Biochemist: What surface of the target does this binder cover?

Structural biologist: A patch of strands and loops, with aromatic, aliphatic and polar side chains, on a ketosteroid isomerase homolog from Imperialibacter. The binder is a helical miniprotein of 92 residues. Every structure and outcome here is a prediction, and none rests on measurement.

Biochemist: The target sequence is MKTIFLLFLLSYSVAAYAQIDDETIIRKNIAAFSDAIVHRDTEAIANAYTPDASIFPNGFDIIKGTKDIKSYWTPRSGTTTTFHKIYPVEIVVNGSTAYDHGYYEVSGINDGNPFQGVRGKYVIVWKKMDGRWKIYLDIWNRAVSK

The starting binder is MLSREEMLEIGRKQIKNKEAAAYLDQLSDDALARVLEVYSIYNLEAAFGRGPDGHIPTPADLRQRLERLAKTLPPDDAAVLREQIAIEFADL

How do they meet?

Structural biologist: The binder's third helix lies across the target's Phe115, Val118 and Arg142, while its first helix reaches Pro114 and Gln116. The loop after the third helix passes the target's Phe60. Each design is compared with the template, the best design so far, which changes only when another beats it.

Biochemist: What's the likely effect of E45N with R50A?

Structural biologist: Likely a large loss in binding. In the template, the binder's Glu45 grazes the target's Arg142, and its Arg50 grazes the target's Phe60. The edited binder has no reliable placement, so there are no new contacts to read. Removing both charges may matter, but such light contacts hardly explain the loss.

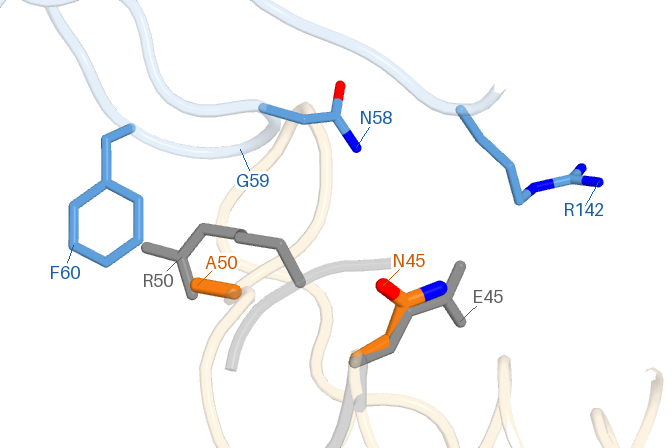
R50A and E45N near the target's Phe60 and Arg142, with the variant overlaid on the earlier pose, old side chains gray, new ones orange and target residues blue. Dashes in these pictures mark polar contacts in a single prediction; the discussion ignores those that don't recur across predictions.

Biochemist: Do E37D, S40Q and L44A together reduce the binder's hold on the target?

Structural biologist: Yes, the predicted hold is reduced. All three sit in the third helix. Asp37 gains a salt bridge to the target's Arg142 and a hydrogen bond to Ser145, Gln40 adds contact with Val118, and the smaller Ala44 loses Val106. Elsewhere, new hydrogen bonds form, but the binder's Ile10 leaves the target's Gln116 and its Asn43 loses a bond to the Pro114 backbone. No single edit can be blamed.

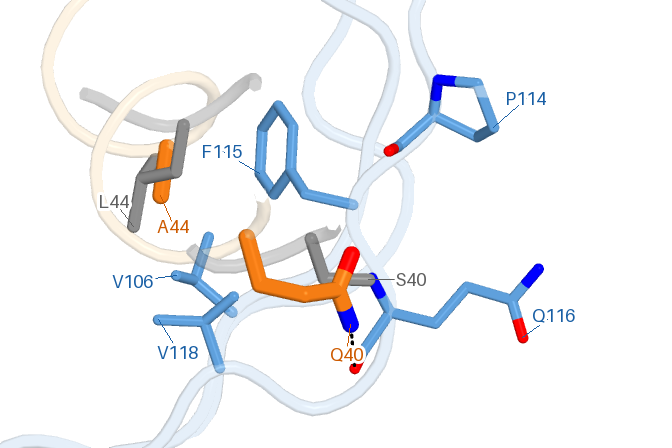
S40Q and L44A beside the target's Val106, Phe115, Gln116 and Val118.

Biochemist: Would R50A alone be a step backward?

Structural biologist: Yes, predicted binding worsens. Alanine in this loop brushes the target's Phe60 just as arginine does, and the binder's Phe48 even picks up the target's Thr79. The contacts don't explain the loss, though arginine's length or charge may be useful here.

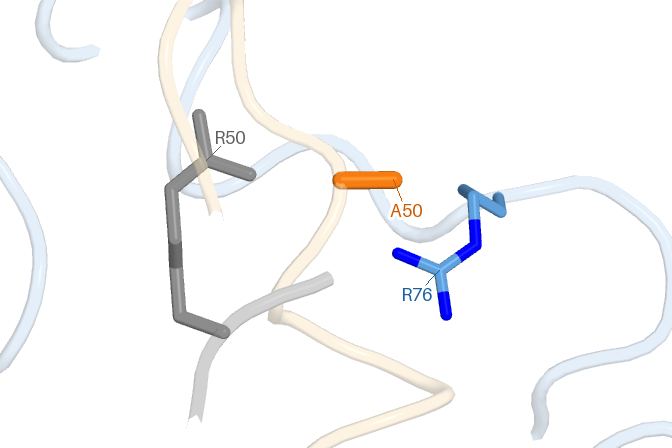
R50A near the target's Arg76, with the old binder overlaid on the new pose.

Biochemist: Is binding diminished in the N43Y variant?

Structural biologist: No, it is predicted to be enhanced. Asn43, in the third helix, rests against the target's Asn113 and Phe115 and hydrogen-bonds to the Pro114 backbone. Tyr43 gives up that bond but keeps both neighbours, and its own backbone bonds to the target's Asn110. The broad ring probably covers this partly aromatic surface better than a small amide does. This design becomes the template.

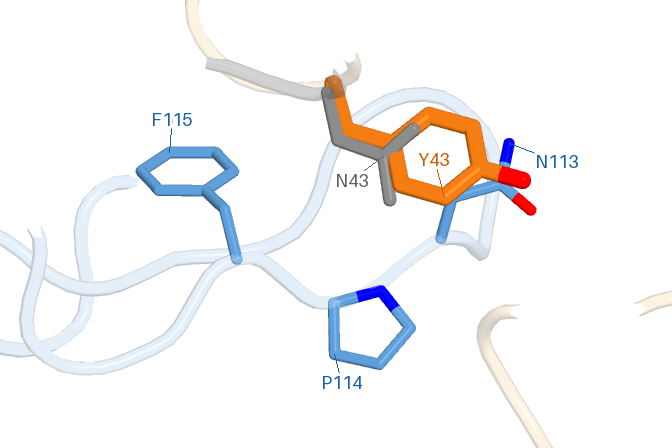
N43Y beside the target's Asn113, Pro114 and Phe115.

Biochemist: Should a design with L2M, Q14I and R50N bind worse than the template?

Structural biologist: Yes, it should bind far worse. In the template, the binder's Leu2 touches the target's Gln116, Gln14 lies against Pro114 and hydrogen-bonds to its backbone, and Arg50 skims Phe60. No dependable arrangement emerges for the variant. Isoleucine's side chain cannot make that hydrogen bond, and asparagine is short and neutral, so either could contribute.

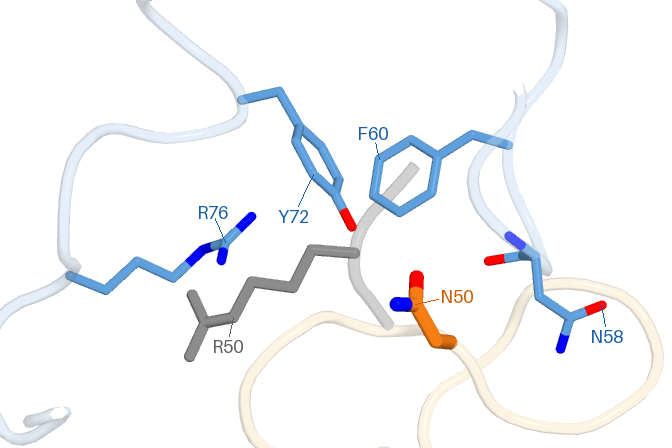
R50N near the target's Asn58, Phe60, Tyr72 and Arg76, with the variant overlaid on the earlier pose.

Biochemist: Is G51A with G54I a gain-of-affinity pair?

Structural biologist: No, it reduces predicted affinity. These binder loop glycines contribute little contact, with only Gly54 brushing the target's Gly59. Both replacements settle against the target's Phe60, and the binder's third helix gains contacts with Tyr72, Arg76 and Thr79. Added contact evidently isn't enough. The loop may need backbone angles that glycine adopts most easily.

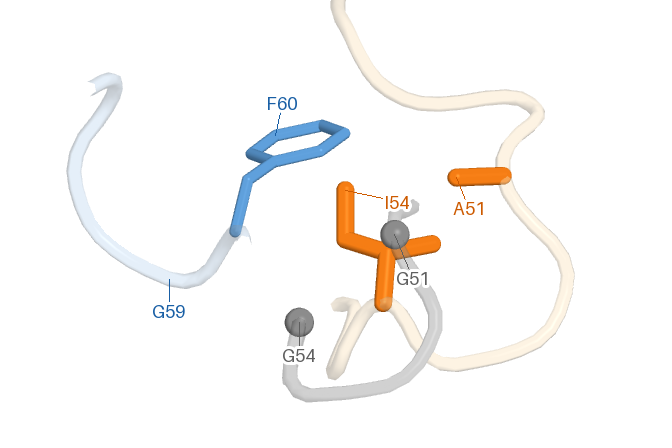
G51A and G54I beside the target's Gly59 and Phe60.

Biochemist: What's the likely effect of K13F, I41Y and L44I?

Structural biologist: Likely a large loss in binding. The template sets Lys13 against the target's Pro114, Ile41 against Val118 and Arg142, and Leu44 against Val106, Phe115 and Val118. The variant cannot be placed with confidence. Two bulky rings and a differently branched side chain may spoil the fit, but their effects can't be separated.

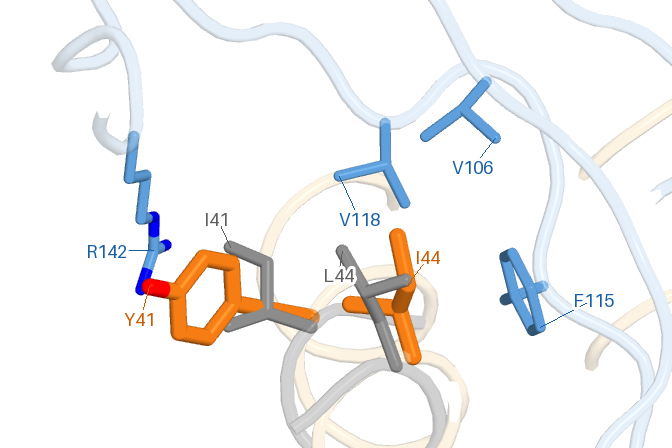
L44I and I41Y among the target's Val106, Phe115, Val118 and Arg142.

Biochemist: Do Q14H and K16R loosen the binder's hold?

Structural biologist: Yes, the modelled hold is greatly reduced. The binder's Gln14 hydrogen-bonds to the target's Pro114 backbone, and Lys16, just past the first helix, bonds to Asn113. The edited binder finds no convincing position. Histidine and arginine can both donate hydrogen bonds, so reach and geometry may matter at one or both sites.

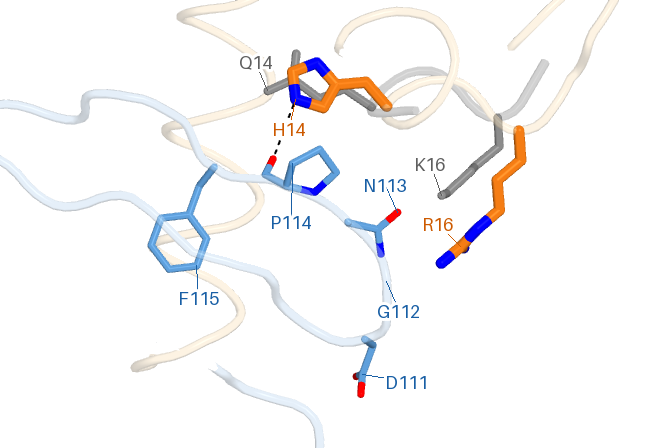
Q14H and K16R along the target's stretch from Asp111 to Phe115.

Biochemist: Would I41D be a step backward?

Structural biologist: Yes, binding is predicted to worsen. The binder's Ile41 lies against the target's Val118 and Arg142. Aspartate forms a salt bridge with that arginine but loses the valine, while the binder's Phe48 gains the target's Pro75. The ion pair probably fails to repay the lost nonpolar packing and the cost of stripping water from a carboxylate.

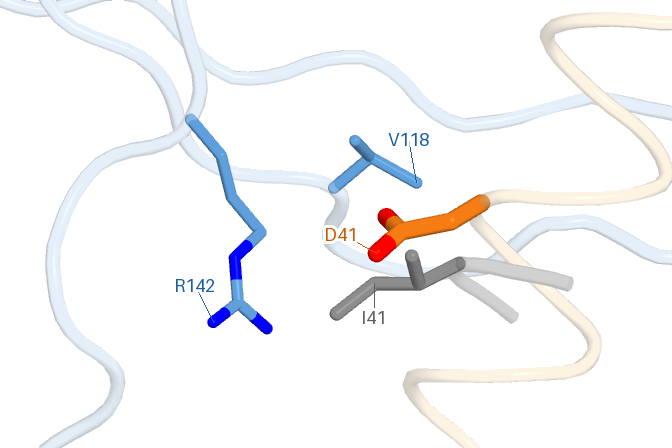
I41D beside the target's Val118 and Arg142.

Biochemist: Is binding diminished with E37T, I41V and F48M?

Structural biologist: Yes, sharply diminished in the prediction. Along the template's third helix, Glu37 hydrogen-bonds to the target's Ser145, Ile41 meets Val118 and Arg142, and Phe48 rests on Thr79. The variant's placement is too uncertain to describe. Threonine and valine shorten the reach and suit a helix less well, which might contribute.

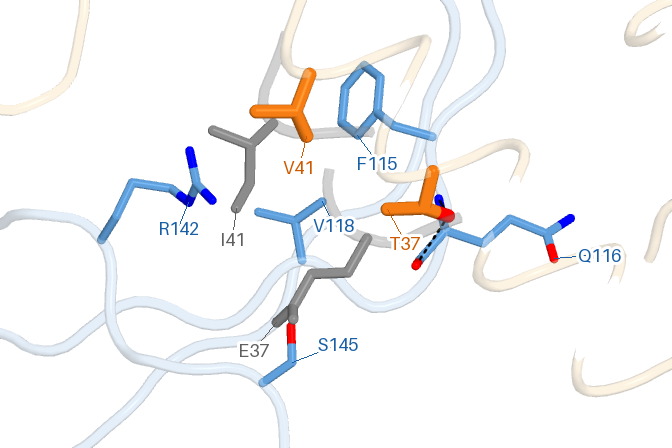
E37T and I41V near the target's Val118, Arg142 and Ser145.

Biochemist: Should K13L, E37L and E45D together bind worse than the template?

Structural biologist: No, they should bind about the same, so the template stays. Leu13 keeps lysine's contact with the target's Pro114, and Asp45 keeps the salt bridge that Glu45 makes to Arg142 in this template. Leu37 exchanges the Ser145 hydrogen bond for packing against Val118, and the binder's Leu44 slips off Val106. These positions seem to allow some freedom, though gains and losses could be cancelling.

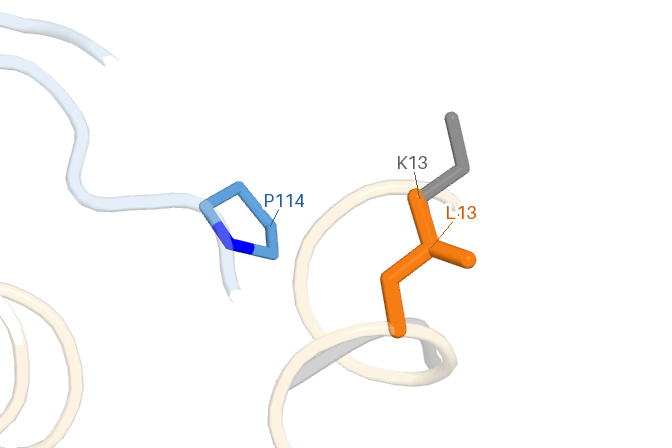
K13L beside the target's Pro114.

Biochemist: Is R50P a gain-of-affinity substitution?

Structural biologist: No, it greatly reduces predicted affinity. Proline, like arginine, only skims the target's Phe60, and the binder's Ala47 gains Thr79, so the contacts offer no explanation. Like alanine, proline removes a long, positive side chain. It also restricts the loop's backbone, which may account for the heavier loss.

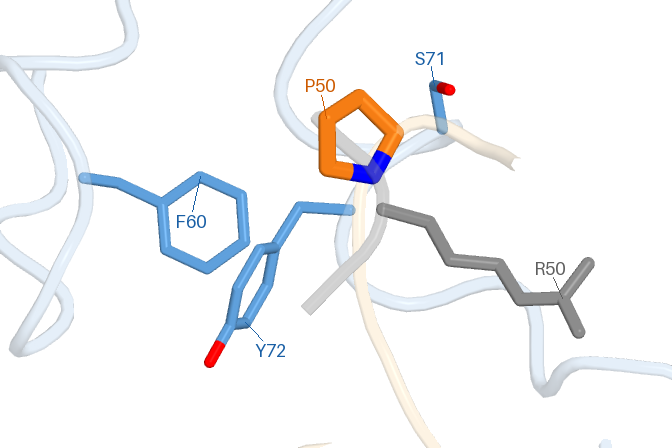
R50P near the target's Phe60, Ser71 and Tyr72, with the old binder overlaid on the new pose.

Biochemist: What's the likely effect of F48N with R50K?

Structural biologist: Likely a gain in binding. The binder's Phe48 rests on the target's Thr79, whereas Asn48 lightly touches Phe60 and Arg76. Lys50 lies properly against Phe60, which arginine only brushes, although the binder's Tyr43 loses its backbone bond to Asn110. Lysine keeps the positive charge, and its flexible carbon chain may fit the ring better, but the credit belongs to the pair. Both edits enter the template.

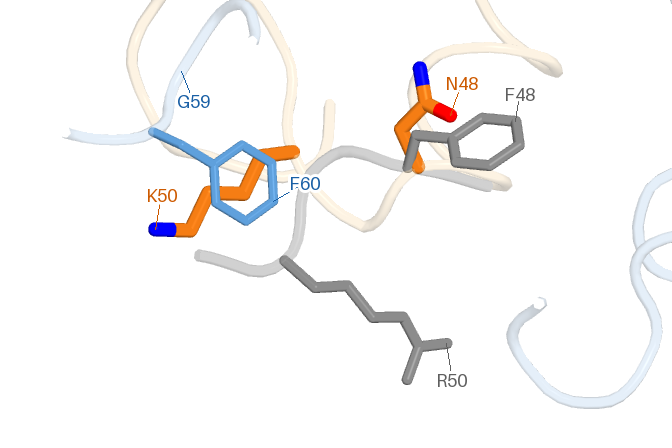
R50K and F48N near the target's Gly59 and Phe60, with the old binder overlaid on the new pose.

Biochemist: Do E37L, Y43R and K50E reduce the binder's hold?

Structural biologist: Yes, the predicted hold is far weaker. In the template, Glu37 bonds to the target's Ser145, Tyr43 covers Asn113 and Phe115, and Lys50 lies on Phe60. No trustworthy complex is predicted for the variant. Since E37L is tolerated in an earlier combination, I suspect the lost ring at 43 or the reversed charge at 50, though neither is isolated.

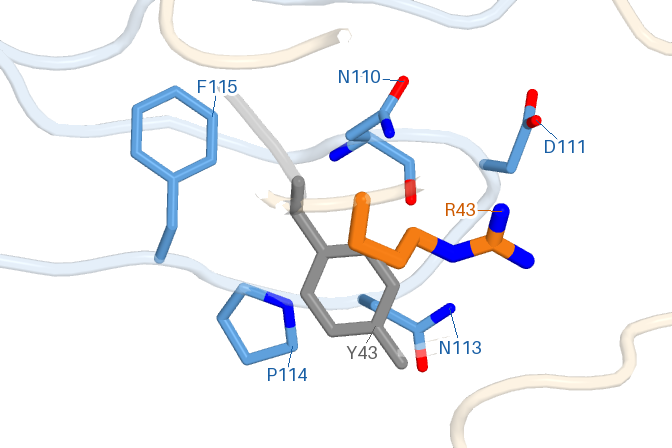
Y43R near the target's Asn110, Asn113, Pro114 and Phe115.

Biochemist: Would Y23V be a step backward?

Structural biologist: No, in the prediction it is more like standing still. This position is in the binder's second helix, where neither tyrosine nor valine makes lasting contact with the target, which probably explains the indifference. The template keeps tyrosine.

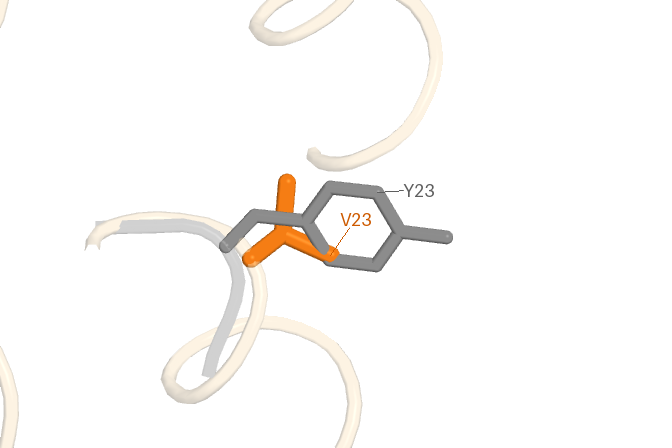
Y23V, with no target residue close enough to be drawn.

Biochemist: Is binding diminished with D30E, L44A and I56P?

Structural biologist: No, predicted binding is enhanced, and all three edits are kept. Binder positions 30, in the third helix, and 56, in the following loop, have no stable target contact before or after. Ala44 loses the target's Val106 but retains Phe115 and Val118. Meanwhile the binder's Asn48 gains hydrogen bonds to the target's Tyr72 and the backbone of Asn58, and Lys50 adds Gly59. A smaller side chain or a stiffer loop might let this end seat better. However, L44A also appears in an earlier design predicted to bind worse, so it can't be credited alone.

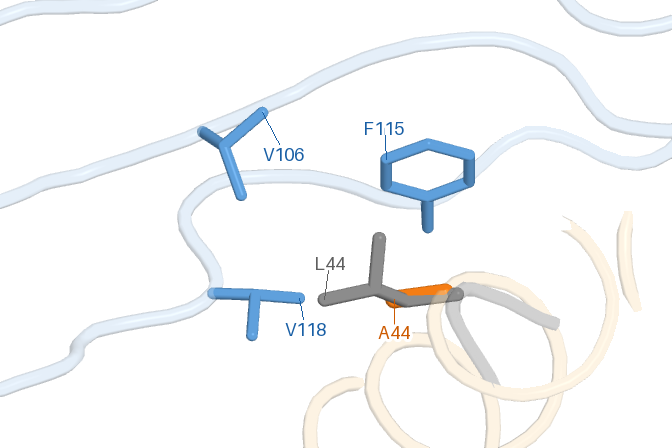
L44A beside the target's Val106, Phe115 and Val118.

Biochemist: Which design is best overall?

Structural biologist: That one, which is predicted to bind far better than the start. It carries D30E, N43Y, L44A, F48N, R50K and I56P, and its modelled interface is confident.

Its sequence is MLSREEMLEIGRKQIKNKEAAAYLDQLSDEALARVLEVYSIYYAEAANGKGPDGHPPTPADLRQRLERLAKTLPPDDAAVLREQIAIEFADL

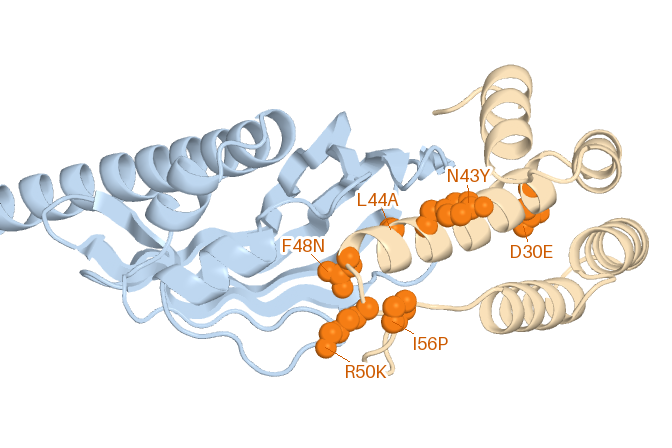
The whole final complex, with the target pale blue, the binder pale orange and side chains that differ from the start as orange spheres.

Biochemist: So what does this target want from a binder?

Structural biologist: The predictions favor a helix covering the target's Phe115, with Ser40 bonding to the Gln116 backbone, tyrosine at 43 and nonpolar side chains at 41, 44 and 47. Alanine suffices at 44 in the best design. On one flank, the binder's Ile10 and Lys13 meet the target's Gln116 and Pro114, while Gln14 and Lys16 bond to Pro114 and Asn113. On the other, the predictions favor polar Asn48, reaching the target's Asn58 and Tyr72, together with a long, positive lysine at 50 against Phe60. Glu37 bonds to the target's Ser145 but appears more negotiable.

They disfavor aspartate at 41, alanine or proline at 50, and replacing both loop glycines at 51 and 54. Changes at 14 call for caution, though they appear only in combinations. An extra salt bridge or more packing does not by itself mean better predicted binding.